Mutating an antibody Fv against a DUF222 domain-containing protein

The Fv covered a surface of the Micrococcaceae DUF222 domain-containing protein made up of the N-terminal end of the modelled chain, the helix that follows it, a nearby strand, and a loop leading into a later helix.

Target sequence (possibly one domain of the protein): MRTTRQHLIVAQTVNAISKGQPGVPYVTALSDGWLLSAPTGSKRICHTVEEVWAAVISVFTDPSLLSRLLKHQQAYADDPDNEGLPARTAQVGSGLTARAAV

Starting Fv: VH: QVQLVQSGAEVKKPGASVKVSCKAFGYTFTNYFIHWVRQAPGQGLEWVGWIFPNEGNTKYAQKFQGRVTMTRDTSISTAYMELSRLRSDDTAVYYCARDRGPGGGNSFEVWGQGTMVTVSS VL: DIQMTQSPSSVSASVGDRVTIACRASQDIEDDLNWYQQRPGKAPQLLIYAASSLQSGVPSRFSGSGSGTDFTLTINSLQPEDFATYYCQQTYDDHSTFGGGTKLEIK

Residues are numbered sequentially along each chain, without an antibody numbering scheme. All structures and outcomes here were computed, and none was checked by experiment.

At the start, heavy-chain F33, W50 and F52 lay against the target's first helix around L8, and heavy-chain E55 reached target Y26. Heavy-chain D99 paired with target R5, while the light chain met target R2, T3 and T4. Each round began from the best design so far.

Round 1 made heavy-chain N31→L, and predicted binding was essentially unchanged. This CDR-H1 position only grazed target Q12 with either side chain, so leucine apparently had little to pack against. Heavy-chain N54 picked up a hydrogen bond to Q12, but the starting design was kept.

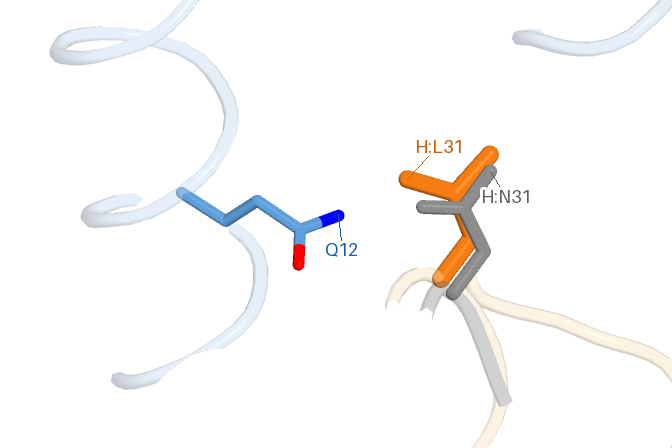
Heavy-chain N31→L beside target Q12, with the old side chain gray, the new one orange and the target blue. Here and below, any dashes link polar atoms that lie close in one sampled model; some don't hold up in repeat predictions, and the text doesn't count them.

In round 2, light-chain D94→F sharply reduced predicted binding. The CDR-L3 aspartate had rested against target T3 and T4, hydrogen bonding to both the backbone and side chain of T4. With phenylalanine, the complex could not be modelled reliably. The ring cannot make those hydrogen bonds, which likely explained the loss, and D94 stayed.

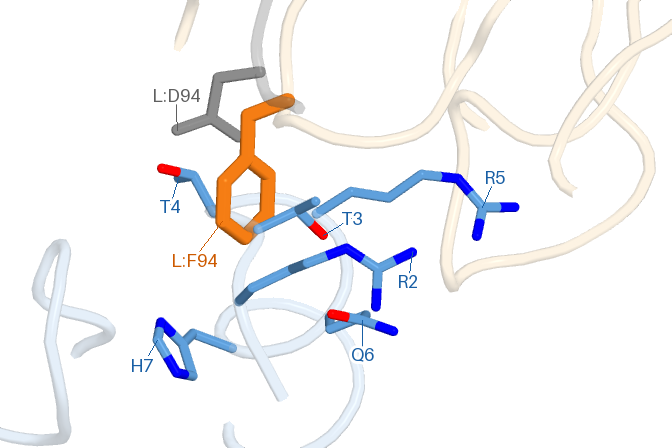
Light-chain D94→F laid onto the earlier pose, with target residues R2 through H7.

Round 3, heavy-chain W50→E/P102→Y, was computed to be strongly unfavorable. W50 in CDR-H2 had covered target T4 and L8, and P102 in CDR-H3 had met target I9 and P86. No dependable binding arrangement emerged for the variant, which was dropped. Replacing an aromatic ring with a charge beside L8 was a plausible cost, but the two effects could not be separated.

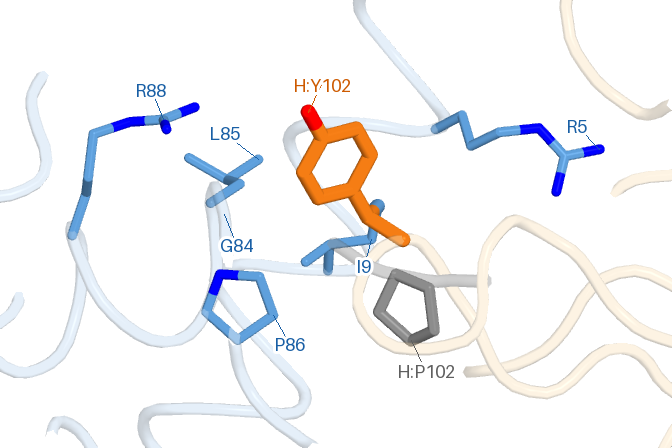
Heavy-chain P102→Y with target R5, I9, G84, L85, P86 and R88.

Heavy-chain G101→E improved predicted binding in round 4. The glycine backbone in CDR-H3 had hydrogen bonded to target R5, whereas the glutamate only brushed target R5 and L85. The Fv shifted, however: heavy-chain T30 made a backbone hydrogen bond to target Q12, heavy-chain N54 settled against Q12, and light-chain D94 bonded to the backbone of R5. The benefit may have come from this repositioning more than from the new charge. This became the best design so far.

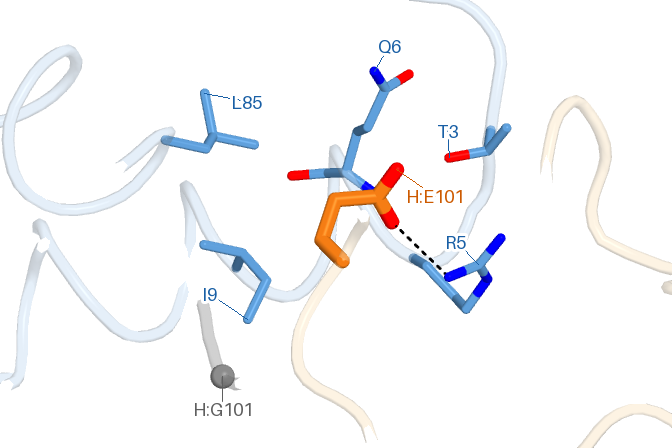
Heavy-chain G101→E near target R5 and L85, with the old binder laid onto the new pose.

Round 5 tried light-chain S96→Y, and predicted binding was greatly reduced. The CDR-L3 serine had made no lasting target contact, while tyrosine lay against target R5 and hydrogen bonded to it. Meanwhile, light-chain D94 lost its packing and side-chain hydrogen bond with target T4, along with its bond to the R5 backbone. In these surroundings the larger residue seemed to unsettle a more valuable neighbor, and the variant was set aside.

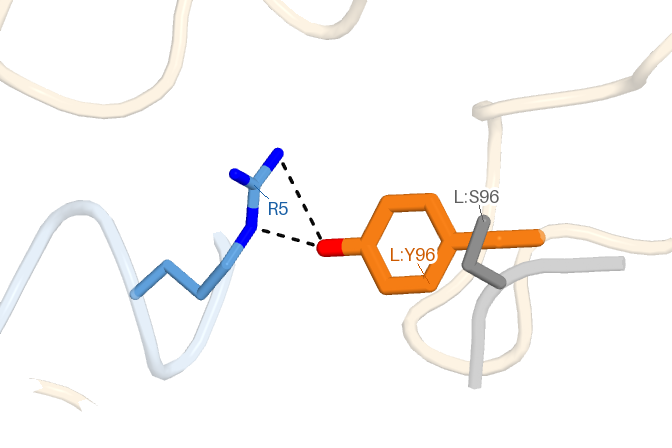
Light-chain S96→Y beside target R5.

With heavy-chain Y32→H in round 6, predicted binding stayed about level. The CDR-H1 tyrosine had hydrogen bonded to target D81, and the shorter histidine found no consistent partner. Heavy-chain D99 also lost its salt bridge to target R5, while heavy-chain N54 gained a hydrogen bond to target Q12. These changes were either minor or offsetting, and Y32 was retained.

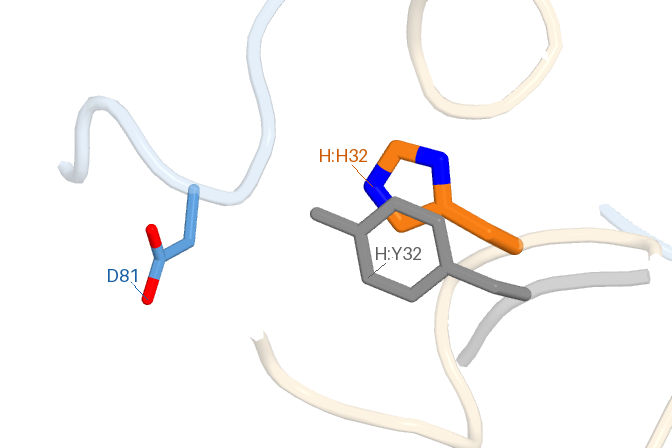
Heavy-chain Y32→H beside target D81.

Round 7 combined heavy-chain W50→L with light-chain E30→Q/T91→E/D94→E and was computed to be highly unfavorable. W50 had contacted target T4, R5 and L8. In the light chain, E30 had skimmed target R2, the T91 backbone had bonded to R5, and D94 had held target T3 through R5, including a salt bridge to the arginine. The variant could not be placed with confidence and was discarded. Losing the tryptophan ring or lengthening the closely fitted aspartate could each have contributed.

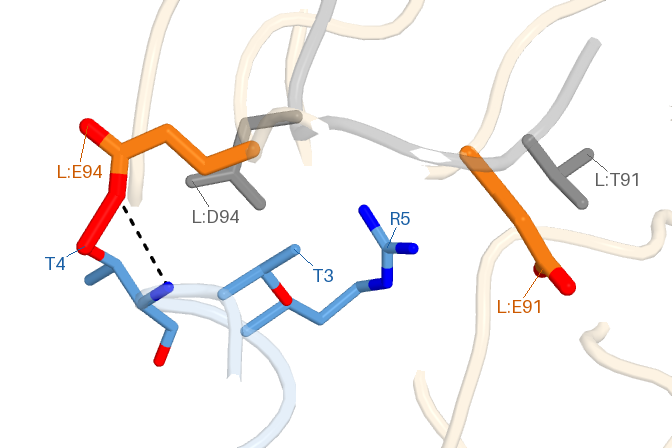
Light-chain T91→E/D94→E with target T3, T4 and R5.

Heavy-chain E55→R, in round 8, caused a large reduction in predicted binding. The CDR-H2 glutamate had leaned on target Y26 and hydrogen bonded to it, and arginine left the binding mode uncertain. A carboxylate can accept a hydrogen bond from a tyrosine hydroxyl, a role for which the longer, positive arginine is poorly suited. That offered a likely explanation, and E55 was kept.

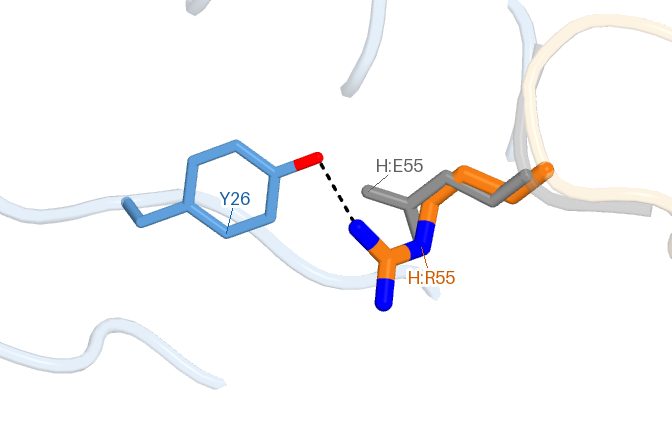
Heavy-chain E55→R beside target Y26.

In round 9, heavy-chain N54→D was computed to be favorable. The aspartate preserved this CDR-H2 position's packing against target Q12 and added a hydrogen bond to it. Asparagine had formed such a bond in earlier variants without an overall gain, so the charged carboxylate may have been the better partner for the glutamine amide. D54 was carried forward.

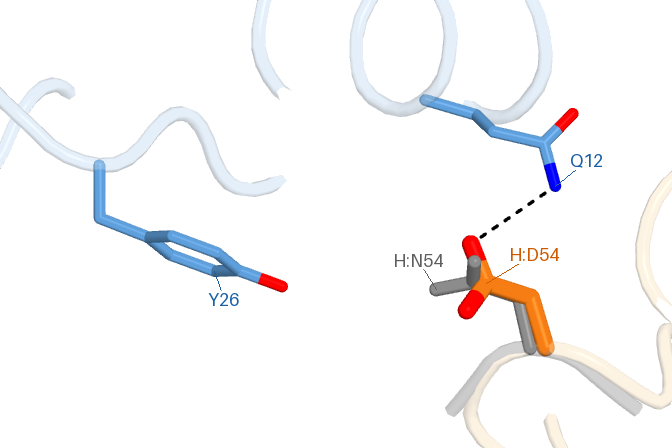
Heavy-chain N54→D with target Q12 and Y26.

Round 10 made light-chain D94→G, which severely reduced predicted binding. Glycine removed the side chain that had bonded to target T4 and the T4 and R5 backbone, and had paired with the charge of R5. No credible complex resulted, and the mutation was dropped. Since both a bulky and a minimal replacement had fared badly, the aspartate's own polar contacts appeared to be what mattered.

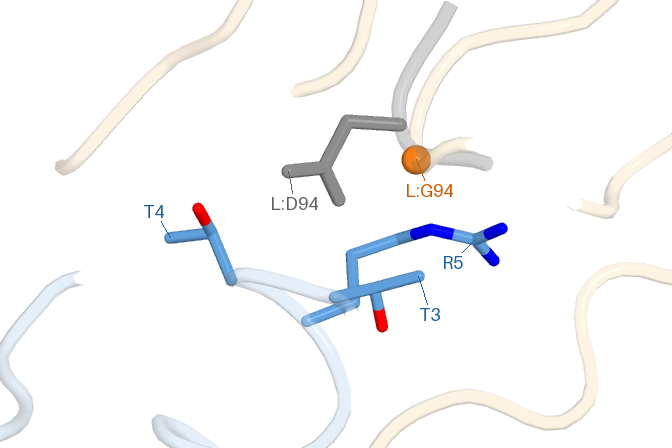
Light-chain D94→G laid onto the earlier pose, with target T3, T4 and R5.

After heavy-chain G104→K/E109→D in round 11, predicted binding was improved. Neither CDR-H3 position had contacted the target consistently; afterward K104 just reached target E83, and D109 still had no partner. The clearer gains were nearby, where heavy-chain R100 hydrogen bonded to target Y76 and formed a salt bridge with target D81, and heavy-chain P102 met target L85. The pair may have reseated CDR-H3 against the target's acidic loop. Both were kept, though neither could be credited alone.

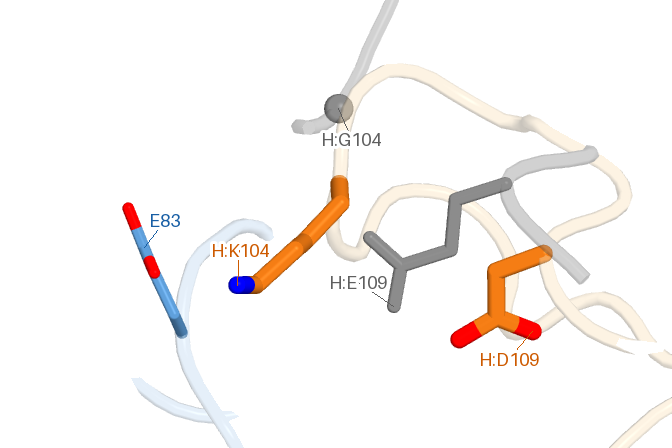
Heavy-chain G104→K/E109→D with target E83.

Round 12, heavy-chain K104→N/N106→Q, left predicted binding much the same. N104 remained at the fringe, near target E83 and G84, while position 106 exchanged a glancing contact with target R5 for a hydrogen bond to the target D81 backbone. Heavy-chain E101 gained contacts with target G84 and L85, but heavy-chain F52 and P102 lost their packing against target I9 and L85, respectively. The trade seemed even and was not adopted.

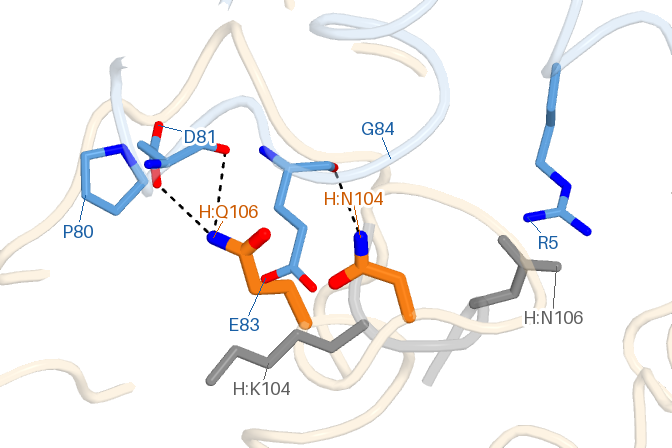
Heavy-chain K104→N/N106→Q with target R5, P80, D81, E83 and G84.

Heavy-chain E101→Q/P102→S was computed to be roughly neutral in round 13. E101, by then salt bridged to target R5, gave way to a glutamine resting on target P86. Serine replaced the proline's packing against target L85 with faint contacts along E83 to P86, and heavy-chain R100 lost its salt bridge to target D81. This stretch of CDR-H3 appeared to tolerate several arrangements. The round 11 design remained the best so far.

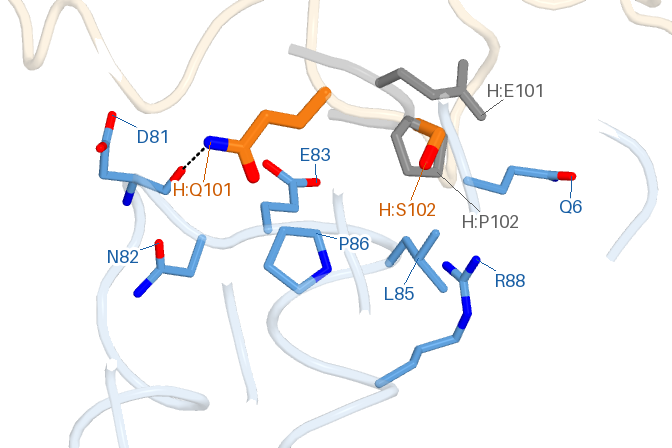
Heavy-chain E101→Q/P102→S with target residues including D81, E83, L85 and P86.

Round 14 joined heavy-chain P102→L/N106→F to light-chain T91→S/S96→Y, and predicted binding improved. Where N106 had hardly reached target R5, F106 lay across R5, Q6 and I9, offering the helix a broad nonpolar face. L102 gave up packing against target L85 and only skirted E83 and G84. S91 kept the backbone hydrogen bond to R5, and Y96 added packing and a hydrogen bond to that arginine.

Elsewhere, heavy-chain E101 gained packing against L85 and a salt bridge with target R88, and the light-chain Y92 backbone bonded to R5. Heavy-chain Y32, W50 and F52 lost contacts with target D81, T4 and I9, respectively. Unlike in round 5, light-chain D94 kept its contacts alongside Y96. The accompanying mutations, or those adopted in between, may have helped accommodate the tyrosine. All four were carried forward, with their separate contributions unresolved.

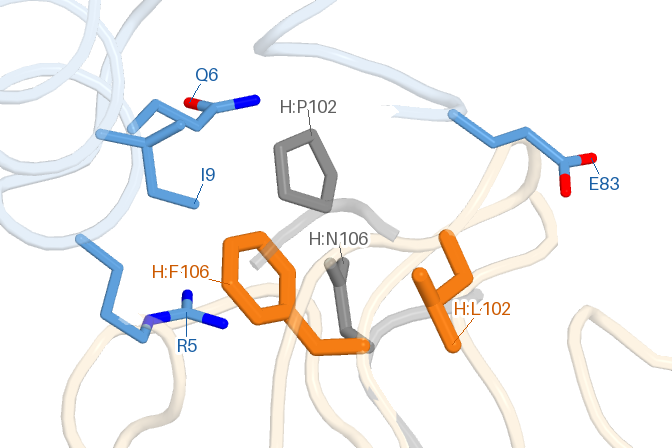
Heavy-chain P102→L/N106→F with target R5, Q6, I9 and E83, the old binder laid onto the new pose.

In round 15, heavy-chain F52→G/D54→K/L102→F with light-chain D32→Y was computed to be very unfavorable. F52 had pressed against target L8 and Q12, D54 had met Q12, L102 had been peripheral, and D32 had formed a salt bridge with target R2. The variant had no trustworthy placement and was rejected. Removing a ring from the helix and reversing a charge beside it were plausible causes, but neither was isolated.

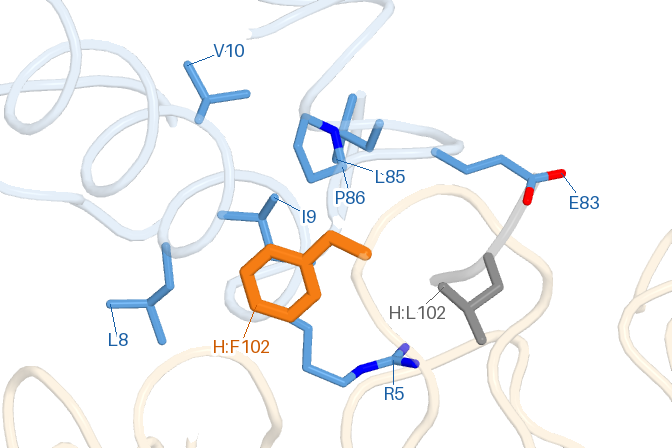
Heavy-chain L102→F laid onto the earlier pose, with target residues including R5, I9, E83 and L85.

Round 16 made light-chain D32→N, with no appreciable change in predicted binding. The CDR-L1 salt bridge to target R2 gave way to a marginal contact from the neutral amide, suggesting that this charge pair contributed little. The mutation was not kept.

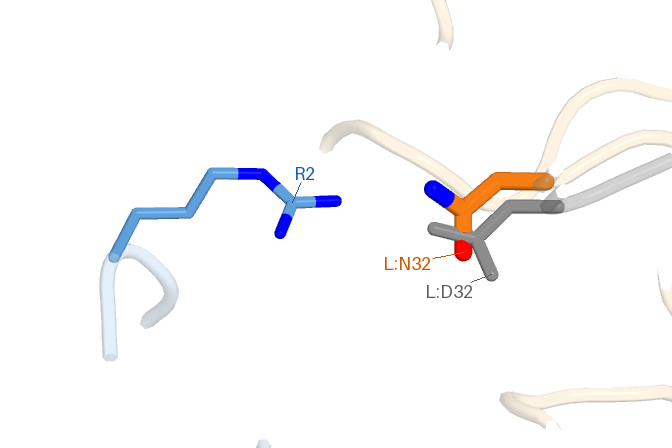
Light-chain D32→N beside target R2.

The round 14 design was the best overall, with a confidently modelled interface and predicted binding greatly improved over the start. It carried heavy-chain N54→D/G101→E/P102→L/G104→K/N106→F/E109→D and light-chain T91→S/S96→Y.

Final Fv: VH: QVQLVQSGAEVKKPGASVKVSCKAFGYTFTNYFIHWVRQAPGQGLEWVGWIFPDEGNTKYAQKFQGRVTMTRDTSISTAYMELSRLRSDDTAVYYCARDRELGKGFSFDVWGQGTMVTVSS VL: DIQMTQSPSSVSASVGDRVTIACRASQDIEDDLNWYQQRPGKAPQLLIYAASSLQSGVPSRFSGSGSGTDFTLTINSLQPEDFATYYCQQSYDDHYTFGGGTKLEIK

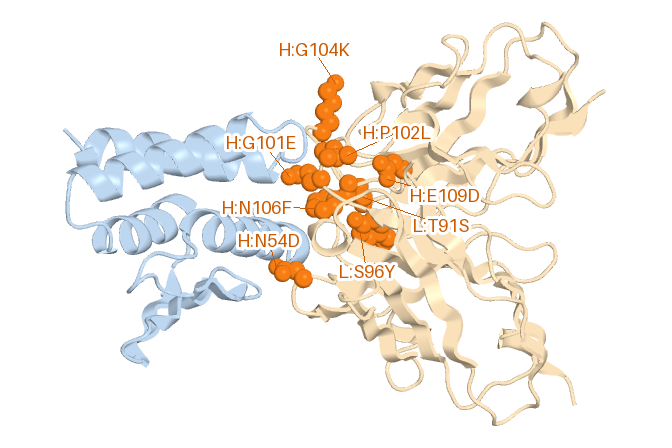
The whole final complex, with the target pale blue, the binder pale orange and side chains that differ from the start shown as orange spheres.

The predictions favored a binder that held target T3 to R5 with light-chain D94 and surrounded R5 with CDR-L3 backbone hydrogen bonds. Along the target helix they favored aromatic cover from heavy-chain F33, W50, F52 and F106, although none of these was tested alone. Acidic side chains suited heavy-chain positions 54 and 55, facing target Q12 and Y26. Glutamate was preferred to glycine at heavy-chain 101, but the CDR-H3 residues facing target D81 to R88 allowed some variety, as did light-chain 32.

The changes to avoid, by these predictions, were stripping the carboxylate from light-chain 94, placing a positive charge at heavy-chain 55, and combinations that removed the rings of heavy-chain W50 or F52. Tyrosine at light-chain 96 was part of a favorable design only when the neighboring D94 contacts survived, so a new contact had to be weighed against those it might displace.